Side-chain replacements in a minibinder for a TonB domain protein

The target is a TonB C-terminal domain-containing protein from Gemmatimonadaceae.

Target sequence: MHTSSDRRFRRLSTAAAAVAFALCAAPRLVAAQEAVYGGEDLTSPPKLVSAAAAARLVARSFPEEMRKAGTGGTVQLQFVIGKDGKVEPSSIEVVQAPAPALGDAAKTVAEKMQFVPGKKDGSAVRARVQLPIVYKP

Starting minibinder: MSDYLPFMLEASFKPEDDDEPSEEEVESTLEELEAIARAKAKKAAPDAKLVESMASPSYYDEETDEYTVVYYFRFRR

Predicted starting complex, target first:
């Protein structure tokens, strides 16, 4: 019996390496503006004005080829919600995505979402949040 | 920066007649699920503090004929 016939095929080694790669978040400081608050500092967290409206935006953003292929998953976004309850477009970051196309789709949704703004001591403030967007084929 | 403990919980709403769940239904469910998330967080990290709680966009599930809302909670350890 020979050992030669069995194992020639380890073609999957590259997948593991690619996953560890997208981790480098460059910490970058931007010129000062009004403070951005995290959830621990808020007396009232931001919330979606209409979950149903947001769900429709998500459904329409689902790339058709991926939906038909049964390829979905959860995109984790991070962004700043302004004092007017609108998402600040330049703040939108994809923390994690199952595929680049789903990350891109989720960013287009975030740009259109509307929130009740976060509050600190009764005043509306800029708030940074993370939000998962689920793409279910 | 601190470690975070995320929890995602779901609630399903049967559409009756022509309506999605009201904002009041979504909000009251958020409060119920927050209590569950706090219990889970306390078990994992007794000093964890809630830093985010929100209803995320959701989807209509054709198999169950239900509107599913995802609830996201994040705690800082």
């Amino acid at each position: 019996m020979h050992t030669s016939s069995d194992r020639r095929f380890r073609r999957l080694s590259t997948a593991a390496a690619a996953v560890a790669f997208a981790l480098c978040a460059a910490p970058r400081l931007v010129a000062a503006q009004e403070a951005v608050y995290g959830g621990e500092d808020l007396t009232s967290p931001p919330k979606l004005v209409s979950a149903a409206a947001a769900a429709r935006l998500v459904a329409r953003s689902f790339p058709e080829e991926m939906r038909k292929a049964g390829t979905g998953g959860t995109v984790q976004l991070q962004f700043v919600i302004g004092k007017d309850g609108k998402v600040e477009p330049s703040s939108i970051e994809v923390v994690q995505a199952p595929a680049p196309a789903l990350g891109d789709a989720a960013k287009t949704v975030a740009e259109k979402m509307q929130f009740v703004p976060g509050k600190k001591d009764g005043s509306a403030v800029r708030a940074r949040v993370q939000l998962p967007i689920v793409y279910k084929p | 920066m601190s470690d975070y403990l995320p929890f995602m919980l779901e609630a399903s709403f049967k559409p009756e007649d022509d309506d999605e769940p009201s904002e009041e239904e979504v909000e009251s469910t958020l409060e119920e699920l927050e209590a569950i998330a706090r219990a889970k967080a306390k078990k994992a990290a007794p000093d964890a503090k809630l830093v985010e709680s929100m209803a995320s966009p959701s989807y209509y599930d054709e198999e169950t004929d239900e509107y599913t809302v995802v609830y996201y909670f994040r705690f800082r350890r």

All structures and outcomes described here were predicted by computer, and none was measured in a laboratory.

The first variant, S56V/P57T/Y67R, was a poorer predicted binder than the starting design. In the binder's second strand, S56 had rested on target P132, and P57 had nestled among target L48, A54, V58 and L131. Y67, in the third strand, had no stable contact. The variant could not be placed reliably on the target. Branched side chains may fit poorly at 56 and 57, but no replacement was tested alone.

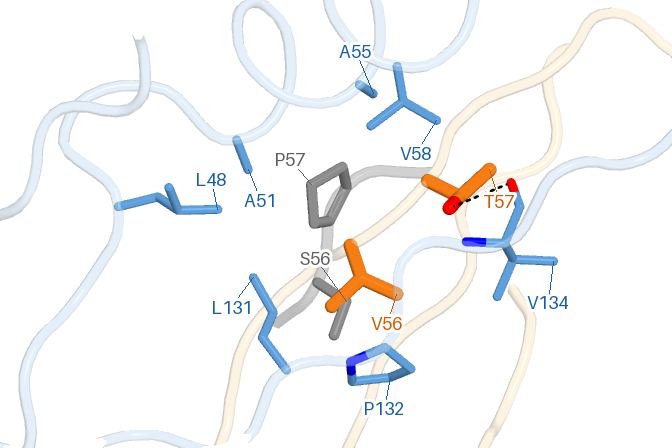
S56V and P57T near target L48, V58, L131 and P132, with old side chains in gray, new ones in orange and target residues in blue. Dashes in these pictures mark polar contacts in a single prediction; some don't hold up in repeat predictions, and the text doesn't count them.

M54F/P57V/R74I was computed to be strongly unfavorable, with no dependable binding pose. Binder M54, in the second strand, had lain against target F115, V129 and L131, while R74, in the third, had leaned on target Q130. A rigid aromatic ring may not follow that hydrophobic surface as flexible methionine does, though losing the proline or arginine could matter as much.

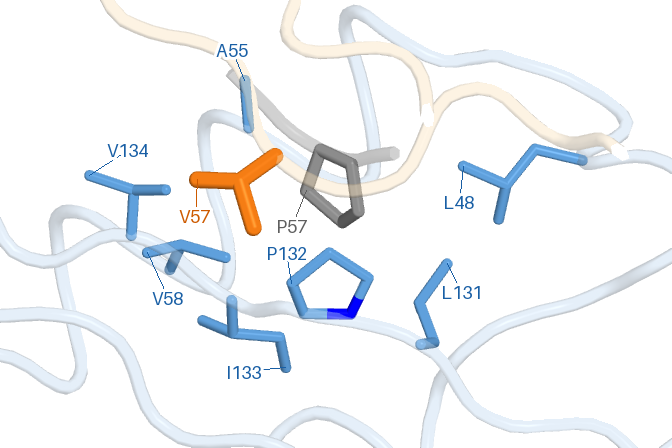
P57V overlaid on the earlier design's pose, near target L48, V58 and L131.

L50K/S56D was predicted to be very damaging, and its position on the target was uncertain. Binder L50, in the second strand, had only grazed target E40. Lysine might complement that acid, but aspartate at 56 would bring a charge against nonpolar target P132, a plausible source of the loss.

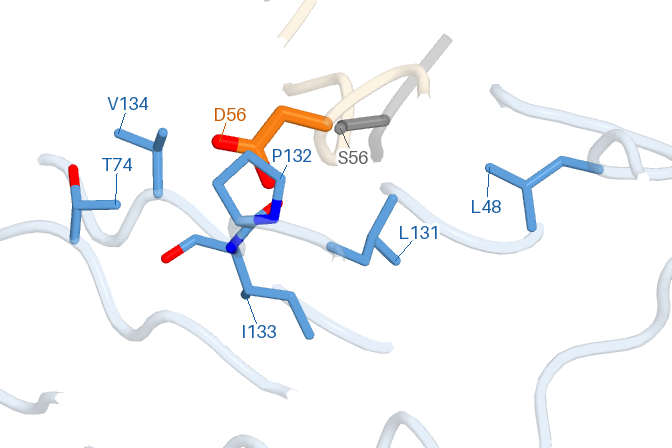
S56D overlaid on the earlier design's pose, beside target L131 and P132.

The single replacement E52F gave a poorer predicted binder that lacked a reliable pose. Binder E52, also in the second strand, had packed against target V129 and Q130 and hydrogen-bonded to the Q130 backbone. The phenylalanine side chain cannot make that bond, which suggests that this position needs a polar tip.

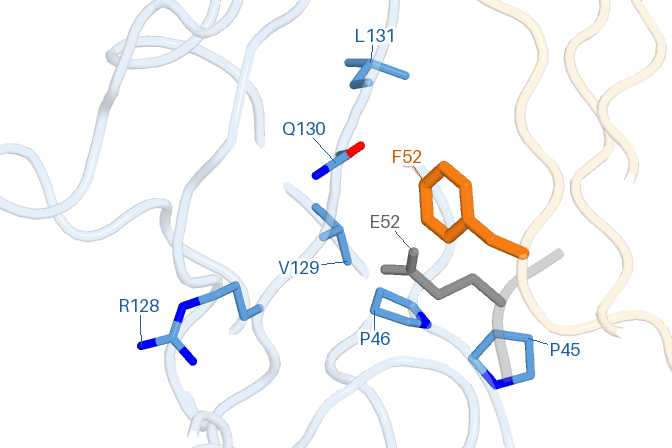
E52F beside target V129, Q130 and L131.

A55Y/S56D was computed to be highly unfavorable, and no trustworthy complex emerged. Binder A55 had just brushed target L48, so tyrosine may have been too large for the space. Aspartate at 56 had now appeared in two heavy losses, although never by itself.

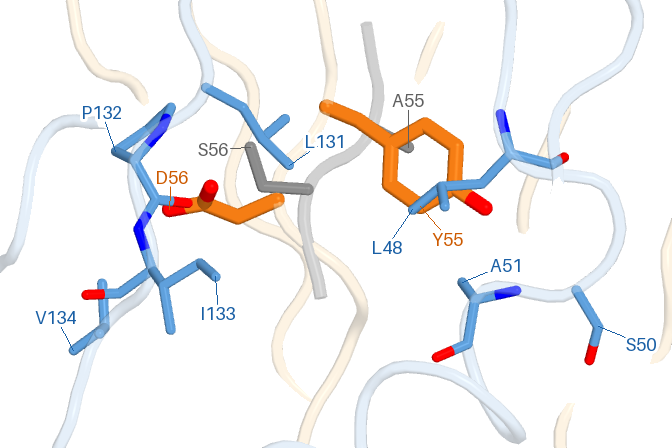
A55Y and S56D overlaid on the earlier design's pose, near target L48, L131 and P132.

V51S/A55S/R74Q was a much poorer predicted binder, again without a settled pose. Binder V51 had covered target G39 and E40, A55 had sat near target L48, and R74 had lain along target Q130. The serines offered less nonpolar surface and glutamine less reach, and any of these changes could have contributed.

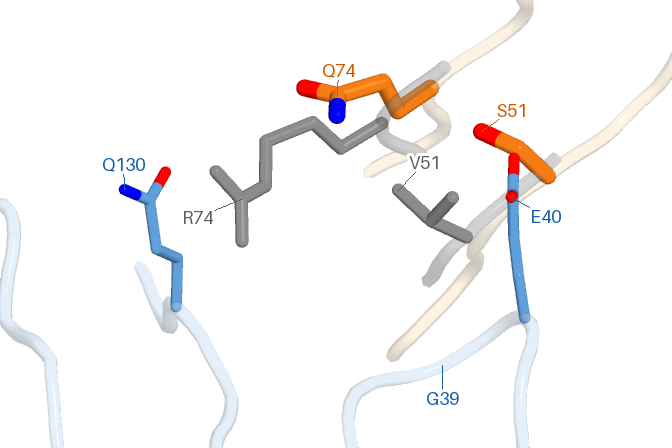
V51S and R74Q with target G39, E40 and Q130.

S56A was predicted to be advantageous and replaced the starting design as the best design so far. The binder shifted on the target, and alanine packed against target L131 as well as P132, where serine had reached only P132. Removing the hydroxyl probably suited this hydrophobic patch. Together with the variants carrying valine or aspartate, this pointed to a small, nonpolar side chain at 56.

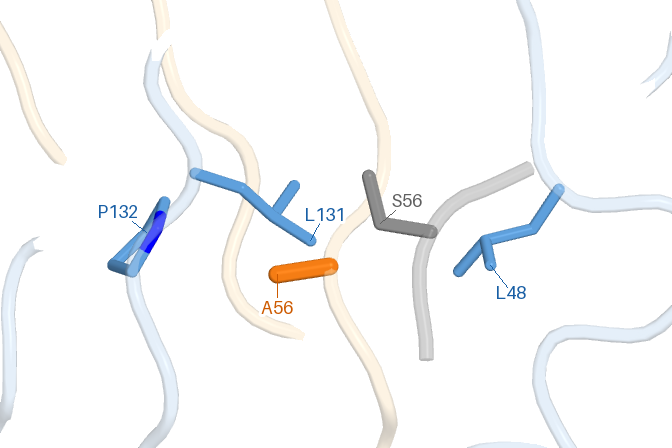
S56A with target L48, L131 and P132.

Adding L9F to that design was computed to be unfavorable. Neither leucine nor phenylalanine at this first-strand position held a contact with the target, and binder R76 even gained packing against target E40. The contacts did not explain the loss.

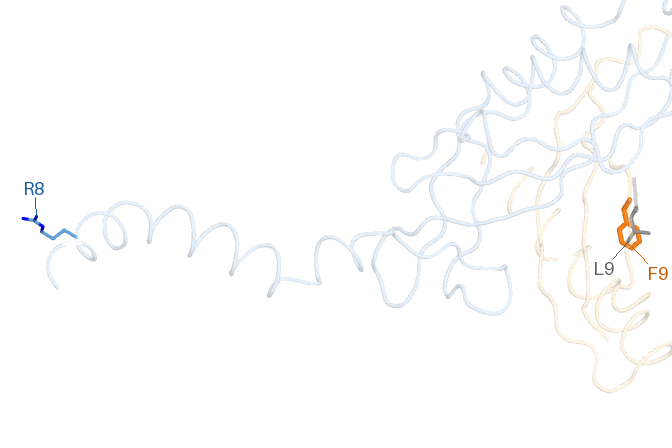
L9F with target R8.

A55I made a better predicted binder and was carried forward alongside S56A. Alanine had lightly touched target L48 and L131, and isoleucine kept those contacts while also brushing target A51. The neighboring binder M54 gained packing against target P46. Isoleucine's own contacts were slight, so the benefit may have come partly from its preference for strands, which could help seat its neighbors.

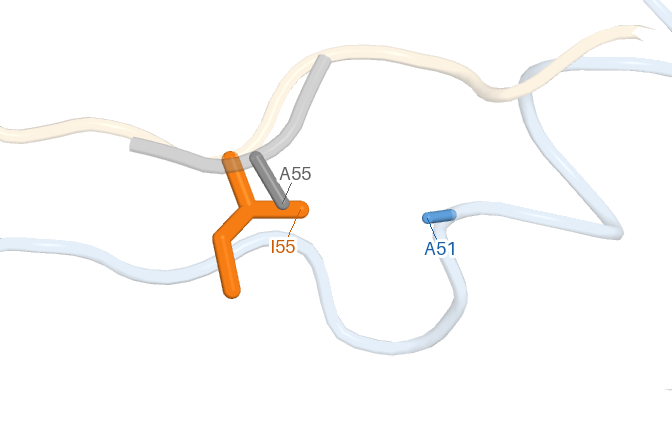
A55I near target A51.

E52Q was predicted to be tolerated, with little change either way, and was not adopted. Glutamine kept the packing against target V129 and the hydrogen bond to the Q130 backbone, though it no longer packed against Q130. Elsewhere, binder S58 gained a backbone hydrogen bond with target A51, and binder Y72 lost its hydrogen bond to Q130. Taken with E52F, this suggested that hydrogen bonding mattered more than charge at 52.

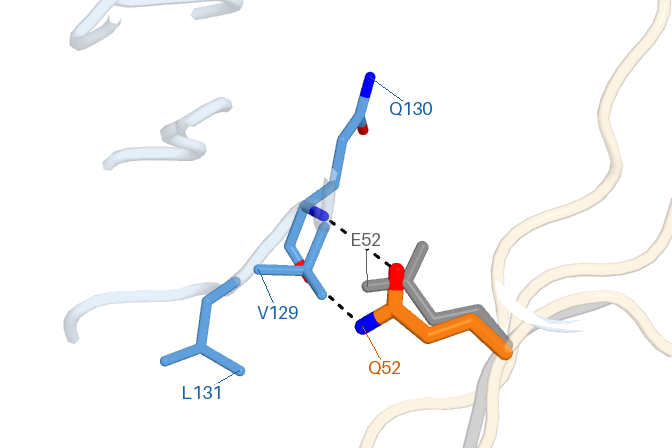
E52Q beside target V129, Q130 and L131.

P15V/E52Q/Y59N was computed to be favorable and became the best design so far. The binder shifted again. V15, in a loop, grazed target A52, whereas proline had made no lasting contact, and Q52 only brushed target Q130 in this model. Binder Y59 had packed against target V134 and K136, while the smaller N59 lay lightly against target A55 and A59.

The surrounding contacts changed too. Target K136 traded its salt bridge with binder D61 for one with binder E10. Binder S58 hydrogen-bonded to the backbone of target V134, binder P57 exchanged target L131 for A55, and binder Y72 lost its packing against target Q76. Since E52Q alone had been neutral, the gain probably involved one or both of the other replacements, perhaps through this rearrangement.

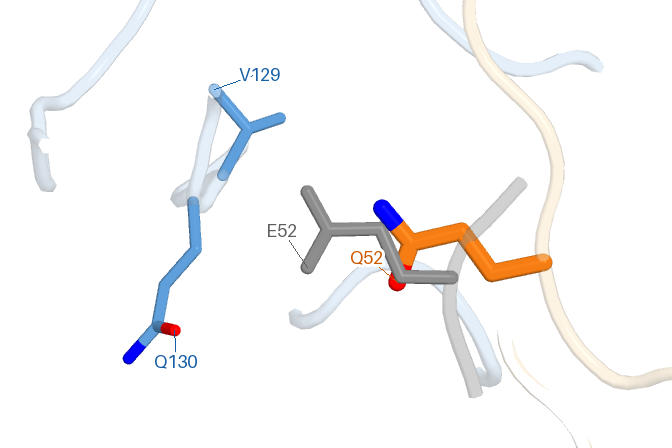
E52Q with target V129 and Q130.

With A35P, the design became a poorer predicted binder. This position lay in the binder's helix and made no consistent target contact before or after. Proline lacks the backbone NH that a helix uses for hydrogen bonding, so it may have disturbed the fold supporting the interface.

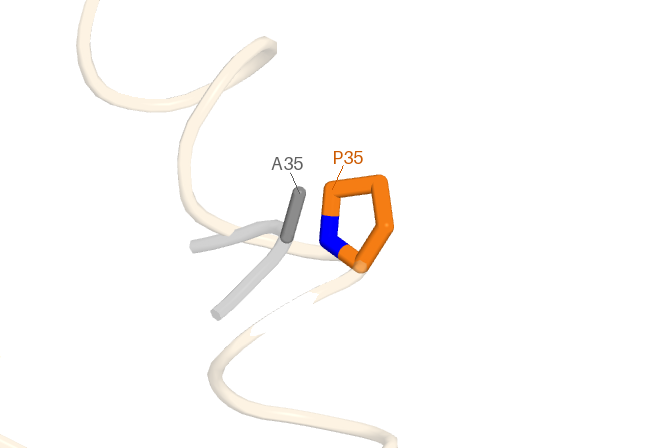
A35P, with the earlier binder overlaid on the new pose and no target residue near enough to draw.

T29A/R38E was predicted to be damaging. Both positions were in the helix, and neither engaged the target in either form. Binder A56 lost its packing against target L131, P57 lost target A55, and Y60 lost a hydrogen bond to target R56. The gains were a salt bridge from binder E20 to target R56 and closer packing of binder I55 against target L48 and A51. Any effect was presumably indirect, and could not be assigned to either replacement.

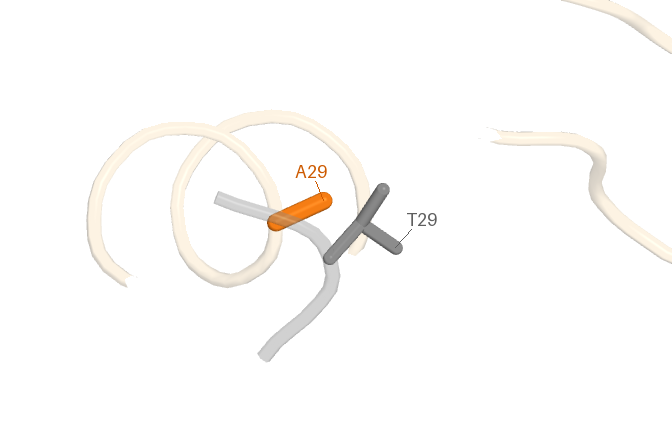
T29A, with no target residue near enough to draw.

E10A was computed to be unfavorable. Binder E10, in the first strand, had packed against target K136 and formed a salt bridge with it, and alanine did neither. Binder A56 also lost target L131, and P57 slipped from target A55 and V58 toward L131. A salt bridge from binder E27 to target K47 and firmer contact between binder I55 and target L48 did not compensate. The acid at 10 seemed to help hold the interface in place.

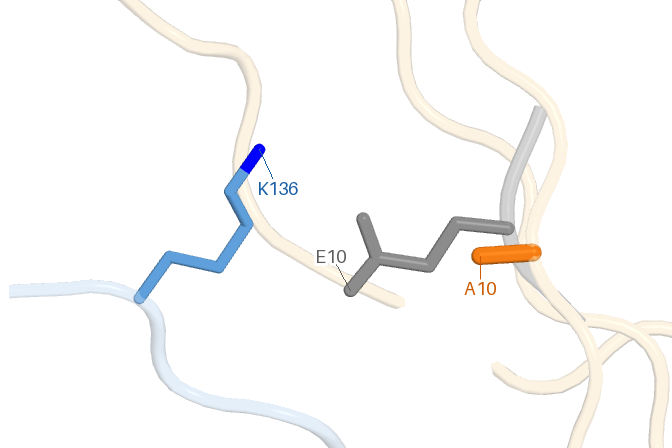
E10A with target K136.

Y4R/D65Y produced a far poorer predicted binder. In the first strand, R4 formed a salt bridge with target E40, where tyrosine had had no stable partner. In the third strand, D65 had just reached target R56, and Y65 made no lasting contact. The binder shifted, losing the packing of P57 against target A55 and the hydrogen bond from Y60 to target R56. The added salt bridge may have come at the cost of the overall fit.

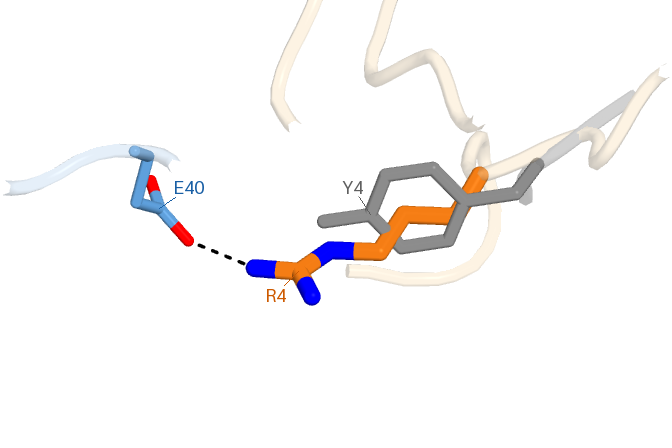
Y4R with target E40.

E27D/E34F was predicted to be advantageous and was kept. Both positions lay in the binder's helix. E27 had paired with target K47 in the starting design but had no steady partner in the best design so far, and the shorter D27 restored that salt bridge. Position 34 stayed clear of the target as either residue. The bridge was the likelier explanation, although an effect of F34 on the fold could not be excluded.

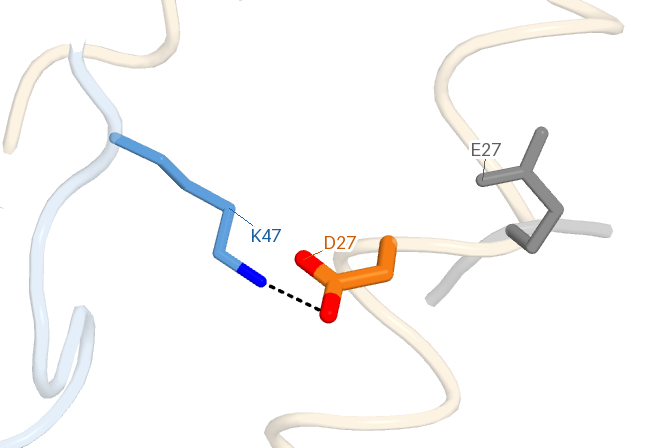
E27D with target K47.

That variant was the best overall and a far better predicted binder than the starting design, with a confidently modelled interface. It carried P15V/E27D/E34F/E52Q/A55I/S56A/Y59N.

Final minibinder: MSDYLPFMLEASFKVEDDDEPSEEEVDSTLEELFAIARAKAKKAAPDAKLVQSMIAPSNYDEETDEYTVVYYFRFRR

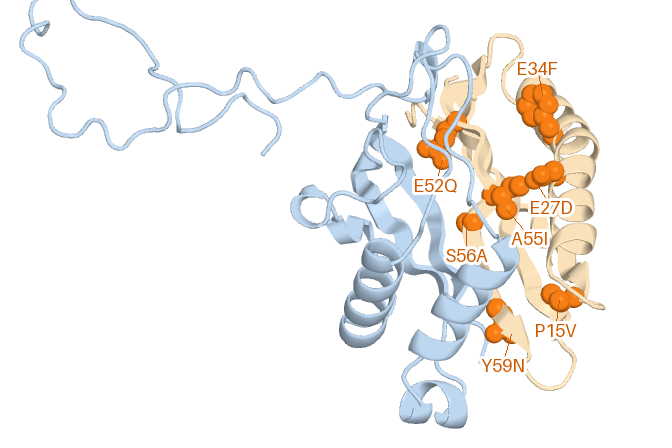
The final complex, with the target in pale blue, the binder in pale orange and side chains that differ from the start as orange spheres.

For this target, the predictions favor a binder whose second strand lays closely fitting nonpolar side chains along a hydrophobic surface. In the final model, binder M54 met target P46, F115, V129 and L131, A56 met target L131 and P132, and P57 met target A54, A55, V58, M113 and I133. Alanine at 56 and isoleucine at 55 each helped as single replacements, while the case for keeping M54 and P57 rests on their contacts and on combined variants. Binder M8 and Y72 also covered target P132, and Y67 covered target A51, A52 and A55.

Around this core, the models favor hydrogen bonds to the target backbone, from binder V51 to E40, glutamine or glutamate at 52 to Q130, S58 to V134, and E23 to A51 and A52. Binder Y60 and Y72 added hydrogen bonds to target R56 and Q76. Complementary charges completed the interface, with binder E10, D27 and E62 facing target K136, K47 and R60, and binder R76 facing target E40. Of these, the acid at 10 has the most direct support.

The predictions argue against phenylalanine at 52 or 9, removal of the acid at 10, proline within the helix and, less certainly, charge or extra bulk at 56. A new salt bridge appears worthwhile only when the packing of the central strand is preserved.